# A nanobody against an actinomycete DNA-binding protein

The target is a DNA-binding protein from Actinomycetes, possibly a single domain of it: MEHKLLTLADVAELLNTSSAQVYALVRSGELPAMKMGGRGQWRIDPERLRQYIDRAHEQTQDWVKQNPMTRDEAVTEVDG

The starting nanobody, numbered sequentially along its chain: QVQLQESGGGLVQAGGSLRLSCAASGSVFSINAMGWYRQAPGKEREFVAAIDLAGRAIYADSVKGRFTISRDNAKNTVYLQMNSLKPEDTAVYYCAVLILLGGRRTYWGQGTQVTVSS

Here is the predicted structure of the unmutated complex.
């Protein structure tokens, strides 16, 4: 049962990164989190973290398969 | 915006080793994936290796067992340890990063030359 919520520091340790990087993910809305007490006590559901990691991996696999040609083609055909 | 700086390229004898580094700076926020591509003269750019934010790596078959990719998420830096180098590894090696925030975007470095003499 996933009853314990993670702090920014907990997530940073799990991802082998800095708390500042985790905060950026939370602030952007990419990693769903809740703020407790209104003083920056962020909490992350471990299941939401797992979902985020799984999606990031899928994006990496797709990125490798599509190769630069797909992205270059999009730039030449779209507004920018 | 995001800027990538590669380093570590050079001339090495076959069988030798090099370690490439690439640091991302600028509006770097959250890097989904980092990787290396290479382009030899007269050839198309080809995939070498990539690593996701959790550290899982993907390699091209031609480099498996010889190259190792790693990343330091706190420094937004990716490394490529290249061992047992062969003349066919000669190419310009490009660092690339995938950032999803603000739209799916790939950023490229300017490249670093790796030359493997026989």
């Amino acid at each position: 049962m996933e009853h314990k919520l993670l702090t920014l520091a907990d997530v940073a340790e799990l991802l082998n990164t800095s708390s500042a990087q985790v905060y950026a993910l939370v602030r952007s809305g990419e990693l769903p989190a809740m703020k407790m007490g209104g003083r920056g006590q962020w909490r992350i559901d471990p299941e939401r973290l797992r979902q985020y990691i799984d999606r990031a991996h899928e994006q990496t696999q797709d990125w490798v398969k599509q190769n630069p040609m797909t992205r270059d083609e999009a730039v030449t055909e779209v507004d920018g | 915006q995001v800027q990538l700086q590669e380093s570590g390229g050079g001339l090495v004898q076959a069988g030798g080793s090099l370690r490439l580094s690439c640091a991302a700076s600028g509006s770097v926020f959250s890097i989904n994936a980092m990787g290396w591509y290479r382009q030899a003269p007269g050839k198309e750019r080809e995939f070498v290796a990539a690593i996701d934010l959790a550290g899982r790596a993907i390699y091209a078959d031609s480099v498996k067992g010889r190259f190792t990719i790693s990343r330091d998420n706190a420094k937004n830096t990716v490394y490529l340890q290249m061992n047992s180098l062969k003349p066919e590894d000669t190419a310009v090696y490009y660092c690339a990063v995938l950032i999803l925030l603000g739209g799916r975007r790939t950023y490229w470095g300017q490249g670093t030359q790796v030359t493997v003499s026989s």

All structures here are computer models, and all binding outcomes are predictions drawn from them, not measurements.

## CDR2 and the loops beside it

The first step puts isoleucine in place of both Leu53 in the binder's CDR2 and Leu101 in its CDR3, and the pair outperforms the starting design in silico. Position 53 stays against target Tyr52 but leaves Ala56. Position 101 keeps target Ser28 and trades Glu30, including a backbone hydrogen bond, for Ala24. Binder Asn32, Ile58 and Leu98 also give up contacts. Isoleucine branches closer to the backbone and may fit these helical surfaces better, though neither swap can be credited alone. Both carry forward.

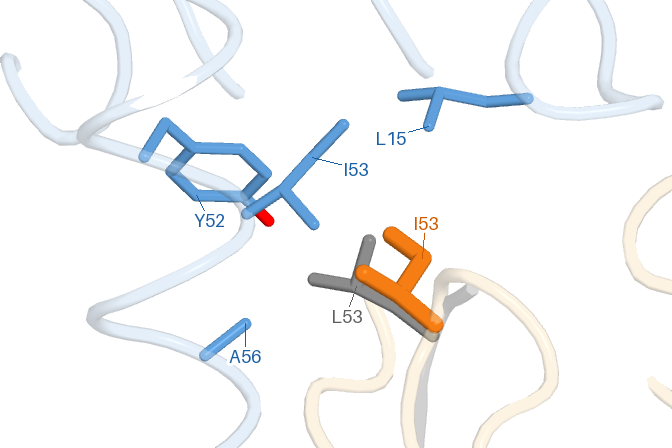
Isoleucine in place of Leu53 near target Tyr52 and Ala56, with the old side chain gray, the new one orange and target residues blue. Only one of the repeated predictions is pictured each time, with dashes for its possible hydrogen bonds; the description keeps to bonds found in a majority of the models.

With tryptophan in place of binder Asp52, predicted binding is greatly reduced. The aspartate hydrogen-bonds to target His57 and lies against both it and Thr60, whereas the variant cannot be placed reliably on the target. A large indole probably has no room so close to this helix.

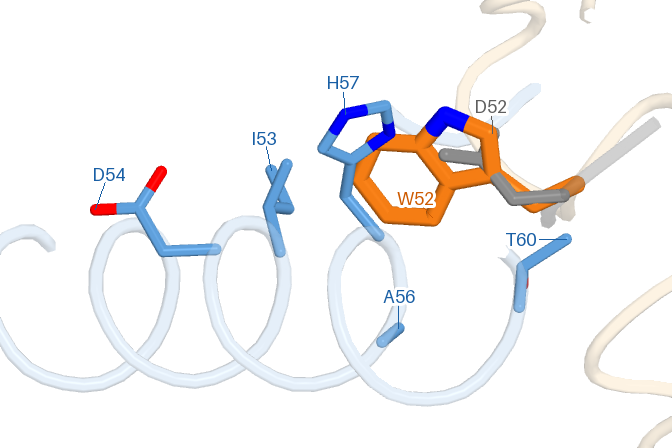
Tryptophan in place of Asp52, with target Ala56, His57 and Thr60.

Leucine in place of Ile58, also in CDR2, leaves predicted binding essentially unchanged. Both isomers rest against target His57, Thr60 and Gln61, so the position of the branch seems to matter little here. Ile58 stays.

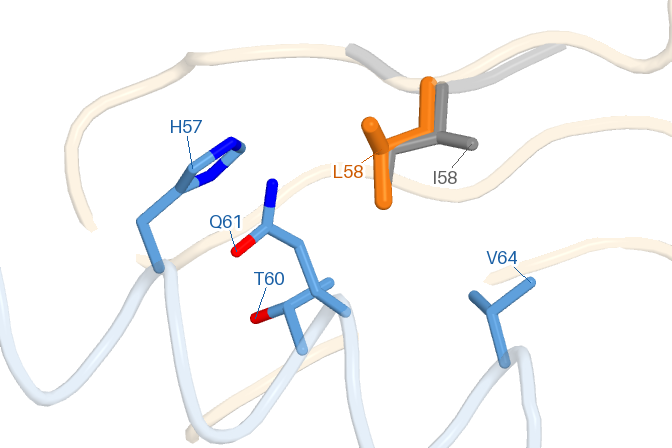
Leucine in place of Ile58, beside target His57, Thr60, Gln61 and Val64.

## CDR1 and its neighbors

Next come serine in place of Phe29 in CDR1 and phenylalanine in place of Ile101, and predicted affinity holds about level. Phe29 lies on target Ala24, while serine only grazes it and Gln21. Phe101 keeps target Ser28 but loses Ala24, and binder Asn32 regains a hydrogen bond to target Thr60. The ring at 29 may be dispensable, although the swaps could offset each other. Neither is kept.

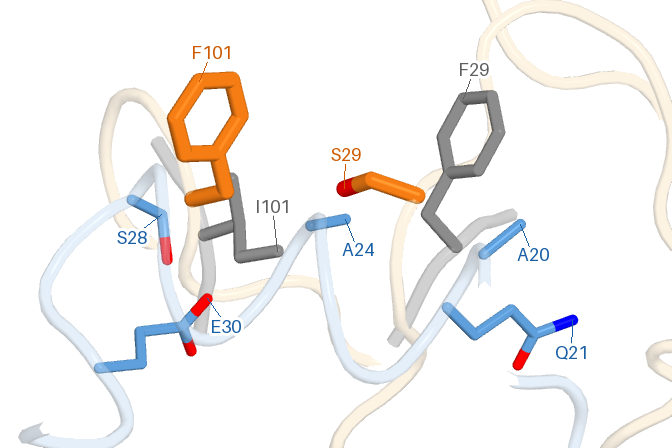
Phenylalanine in place of Ile101 and serine in place of Phe29, with target Gln21, Ala24 and Ser28.

Leucine in place of binder Ser30 is computed to be roughly neutral. Contact shifts from target Leu25 to Thr17 and Gln21, while framework Asn73 loses its backbone hydrogen bond to that glutamine. The larger side chain appears to exchange one set of interactions for another of similar worth, and Ser30 remains.

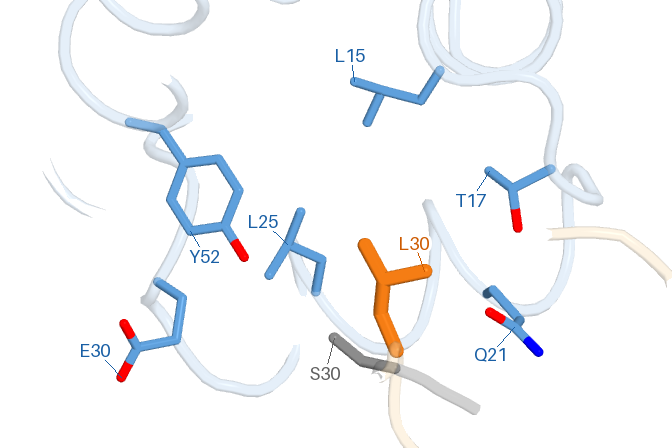
Leucine in place of Ser30, among target Thr17, Gln21 and Leu25.

Glycine in place of Asn32 in CDR1, together with leucine in place of Ile101, underperforms the best design so far in silico. Asn32 lightly brushes target Ala56, Gln59 and Thr60, and glycine retains only a faint contact with Thr60. Leu101 has no consistent partner where isoleucine meets target Ala24 and Ser28, and binder Ser30 slips off target Leu25. A looser CDR1 or a poorer fit at 101 could each be responsible.

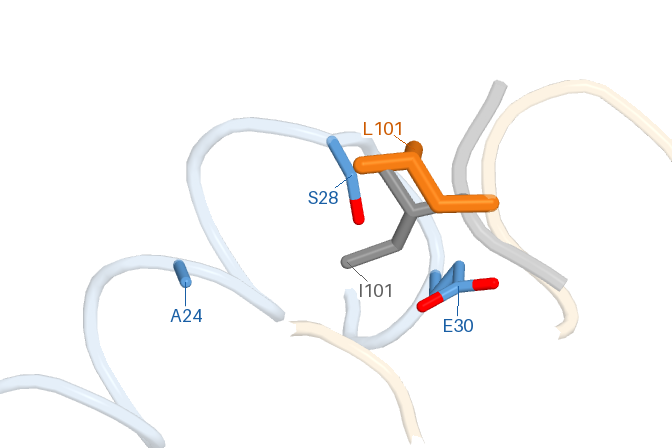
Leucine in place of Ile101, near target Ala24, Ser28 and Glu30.

Predicted binding is little changed by glycine in place of binder Ser30 combined with serine in place of Asp52. Ser52 loses the hydrogen bond to target His57 and only skims the helix. Gly30 exchanges target Leu25 for a backbone hydrogen bond to Gln21, which binder Asn73 loses, and binder Phe29 gains target Ala20 and Gln21. Small size at 52 may matter more than charge, unless the new CDR1 contacts mask a loss. The pair is not adopted.

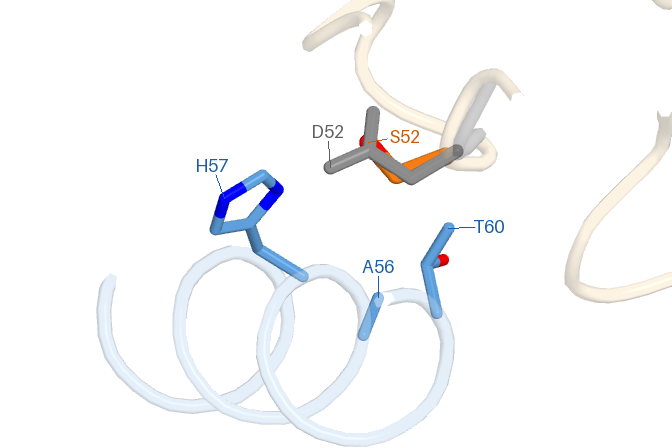
Serine in place of Asp52, facing target Ala56, His57 and Thr60.

Glycine in place of Met34 in CDR1, with leucine in place of Asp52, is computed to be strongly unfavorable, and no dependable complex emerges. Met34 has only marginal contact with target Trp63, but this position usually supports a nanobody's core. Leucine removes the hydrogen bond to target His57 and, like tryptophan, may crowd the helix. Either swap could be the cause.

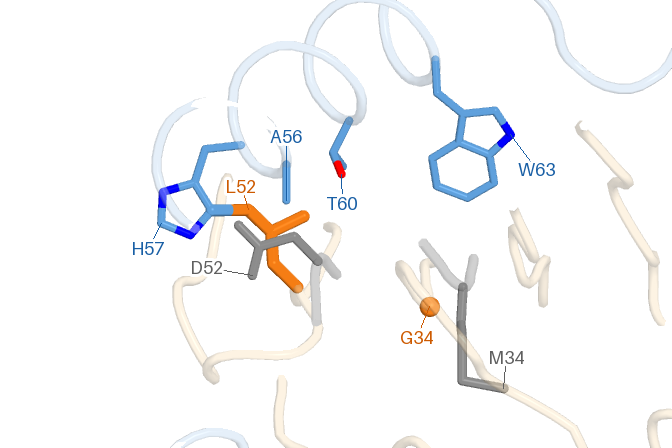
Leucine in place of Asp52 and glycine in place of Met34, with target His57, Thr60 and Trp63.

## Around target Glu30, Gln59 and Ala24

Threonine in place of Leu100 in CDR3 is predicted to boost binding. Leucine leans on target Gln59, whereas threonine hydrogen-bonds to target Glu30, and binder Asn32 now forms its own hydrogen bond to Gln59. A short hydroxyl-bearing side chain plausibly suits these polar surroundings better than a hydrocarbon. Thr100 joins Ile53 and Ile101 in the best design so far.

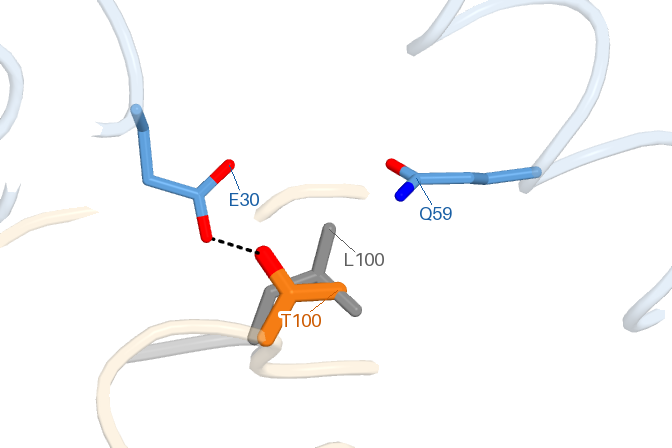
Threonine in place of Leu100, with target Glu30 and Gln59.

Predicted affinity decreases with tyrosine in place of binder Phe29. The ring still sits on target Ala24, and the added hydroxyl finds no partner. Farther away, binder Tyr37 loses target Pro68 and binder Arg104 loses a hydrogen bond to target Gln66. The binder may shift a little as a whole, but the local contacts do not explain the decline.

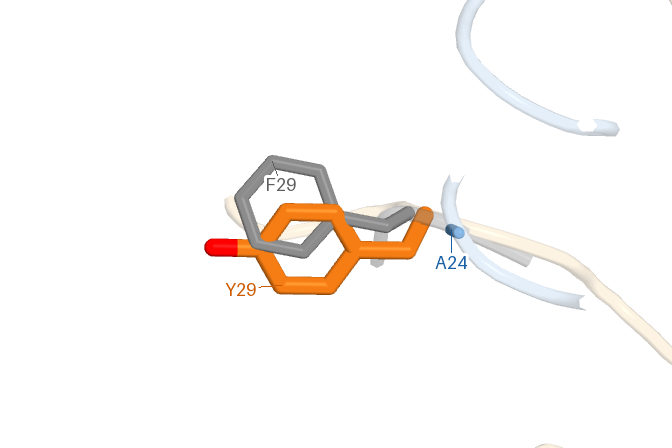
Tyrosine in place of Phe29, next to target Ala24.

Serine in place of binder Asn32 is predicted to diminish binding. Both residues hydrogen-bond to target Gln59, so the contacts offer no clear reason. Asparagine's longer amide may fill the space or hold the loop better, which would also fit the earlier glycine variant.

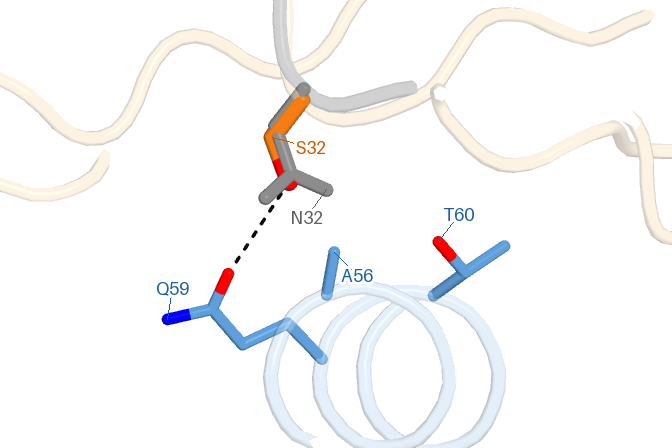
Serine in place of Asn32, near target Ala56, Gln59 and Thr60.

## Target Trp63 and the surrounding surface

Tyrosine in place of Ala96 and histidine in place of Leu98, both in CDR3, underperform by a wide margin in silico. The original residues form a nonpolar seat for target Trp63, and the variant yields no trustworthy binding arrangement. Tyrosine may occupy the space the indole needs, and histidine makes the seat more polar, but their effects cannot be separated.

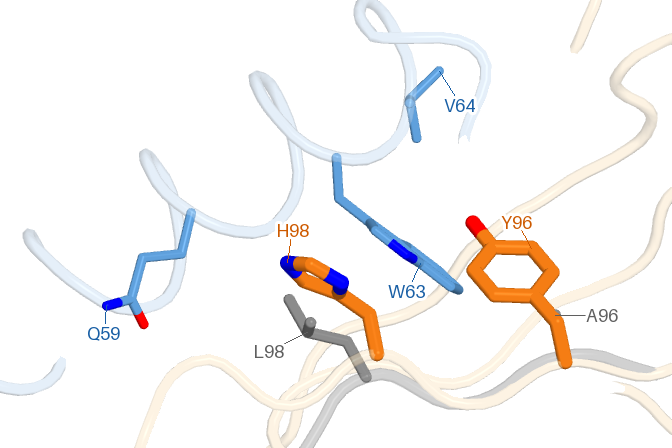
Histidine in place of Leu98 and tyrosine in place of Ala96, overlaid on the earlier design's pose with target Gln59, Trp63 and Val64.

When tyrosine goes in place of binder Thr100, predicted binding is reduced. The hydrogen bond to target Glu30 gives way to a glancing contact, and neighboring Ile101 comes off target Ser28. Tyrosine also has a hydroxyl, but probably holds it too far from the backbone to serve the same role.

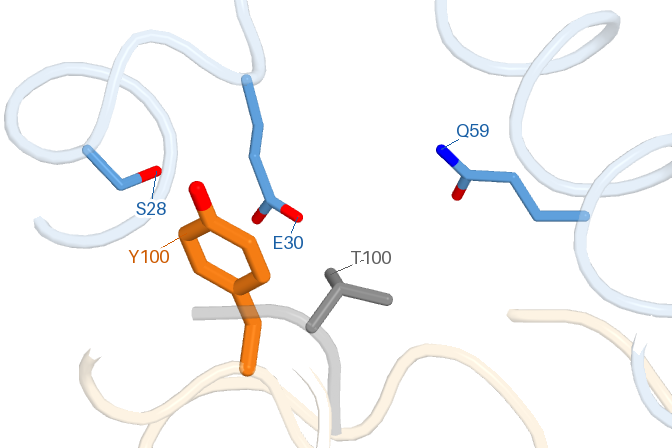
Tyrosine in place of Thr100, with target Ser28, Glu30 and Gln59.

Tryptophan in place of Gly35, at the end of CDR1, is computed to be highly unfavorable. Glycine makes only slight contact with target Trp63, yet the variant has no credible docked structure. The absence of a side chain here likely leaves room for the target's indole.

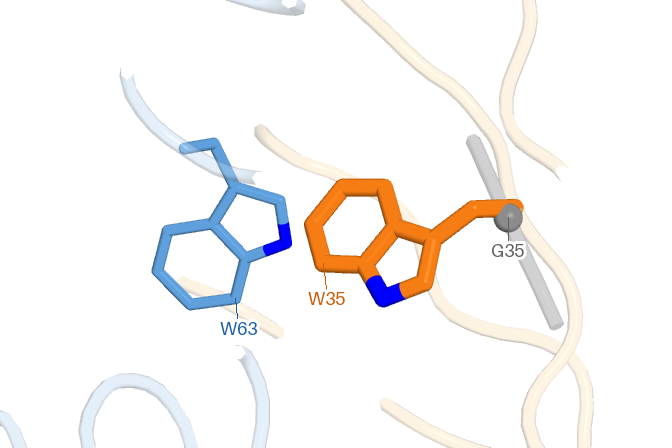
Tryptophan in place of Gly35, beside target Trp63.

With aspartate in place of both Asn32 in CDR1 and Arg56 in CDR2, predicted affinity decreases sharply. Asp32 loses the hydrogen bond to target Gln59 and brings a negative charge close to target Glu30. Asp56 scarcely reaches target His57, which arginine lies against. Binder Ser30 and Ile101 also lose target Leu25 and Ser28, respectively. Repulsion from this acidic target is a plausible cause, though neither swap is tested alone.

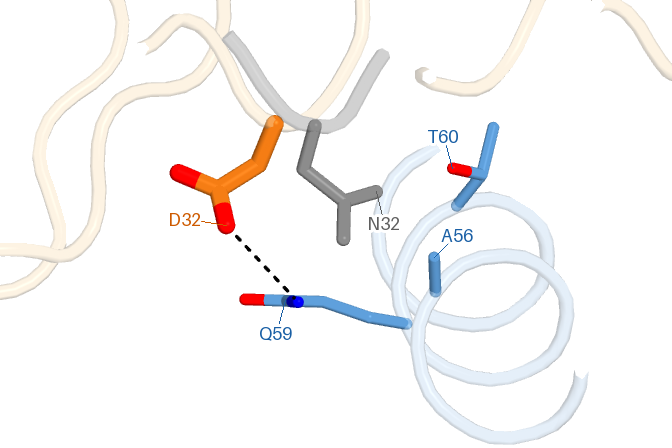
Aspartate in place of Asn32, with target Ala56, Gln59 and Thr60.

Tyrosine in place of Ala50 in CDR2, along with asparagine in place of Thr100, is predicted to diminish binding greatly. Ala50 sits at the edge of contact with target Thr60, Trp63 and Val64, and Thr100 hydrogen-bonds to target Glu30. The variant's placement is too uncertain to assign contacts. Crowding at 50 would echo the result at 35, but Asn100 may contribute too.

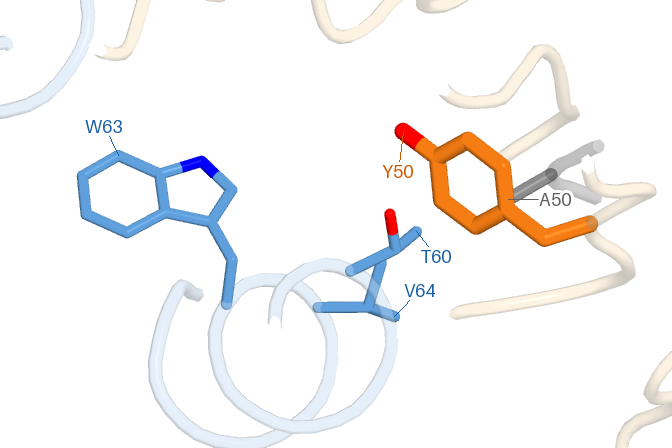
Tyrosine in place of Ala50, facing target Thr60, Trp63 and Val64.

Tryptophan in place of Arg104 in CDR3 underperforms in silico. Arginine hydrogen-bonds to target Gln66, while tryptophan spreads across Gln59, Asp62 and Trp63. The broader contact apparently fails to make up for the lost hydrogen bond and positive charge near an acidic residue.

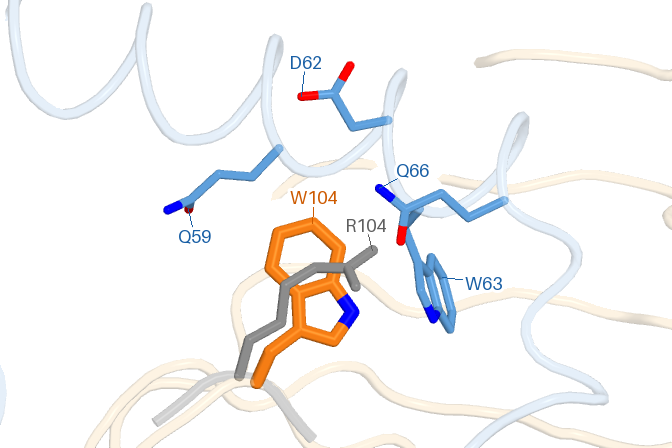
Tryptophan in place of Arg104, among target Gln59, Asp62, Trp63 and Gln66.

## CDR1 at target Ala24

Predicted binding is improved by leucine in place of binder Phe29, and the swap is kept. Phenylalanine rests on target Ala24, while leucine only brushes Ala24 and Gln21, so added contact at this position cannot explain the gain. A smaller nonpolar residue may let the loop settle more comfortably, consistent with tyrosine faring worse and serine being tolerated in a pair.

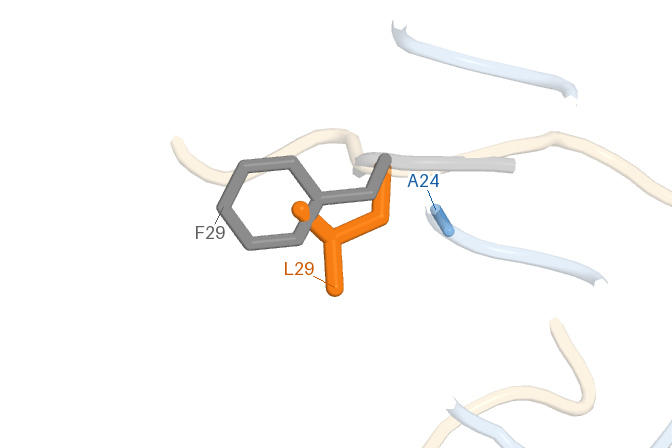
Leucine in place of Phe29, next to target Ala24.

## What the target wants

The best design overall carries Leu29, Ile53, Thr100 and Ile101: QVQLQESGGGLVQAGGSLRLSCAASGSVLSINAMGWYRQAPGKEREFVAAIDIAGRAIYADSVKGRFTISRDNAKNTVYLQMNSLKPEDTAVYYCAVLITIGGRRTYWGQGTQVTVSS

It far outperforms the starting nanobody in silico, although its modeled interface is only moderately certain.

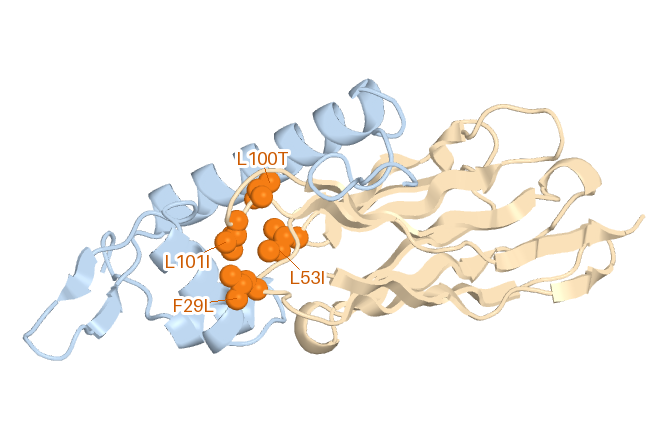
The whole final complex, with the target pale blue, the binder pale orange and side chains that differ from the start shown as orange spheres.

The predictions favor a close fit along the target helix that bears His57, Thr60 and Trp63. Binder Ala33, Ala96, Leu98 and Thr106 surround Trp63, with Gly35 and Ala50 leaving space nearby. Position 52 suits a small polar residue, such as the aspartate that hydrogen-bonds to target His57, and position 58 accepts isoleucine or leucine. Every variant that adds bulk at 35, 50 or 96, or a large nonpolar group at 52, is predicted to bind far worse, though only the tryptophans at 35 and 52 are tested alone.

For polar contacts, the models favor binder Thr100 facing target Glu30, Asn32 facing Gln59 and Arg104 facing Gln66. In the final complex, binder Arg56 also forms a salt bridge with target Asp54. Framework Asn73 and Asn76 hydrogen-bond to target Gln21, while framework Phe47 and Trp108 meet target Val64 and Pro68, respectively, but none of these four is varied.

Elsewhere, the predictions favor medium-sized aliphatic side chains: leucine at 29 and, as a pair, isoleucine at 53 against target Tyr52 and at 101 against target Ala24, Leu25 and Ser28. Position 30 appears tolerant. They argue against tyrosine at 29 or 100, tryptophan at 104, negative charge at 32 and 56 together, and filling the space beside target Trp63.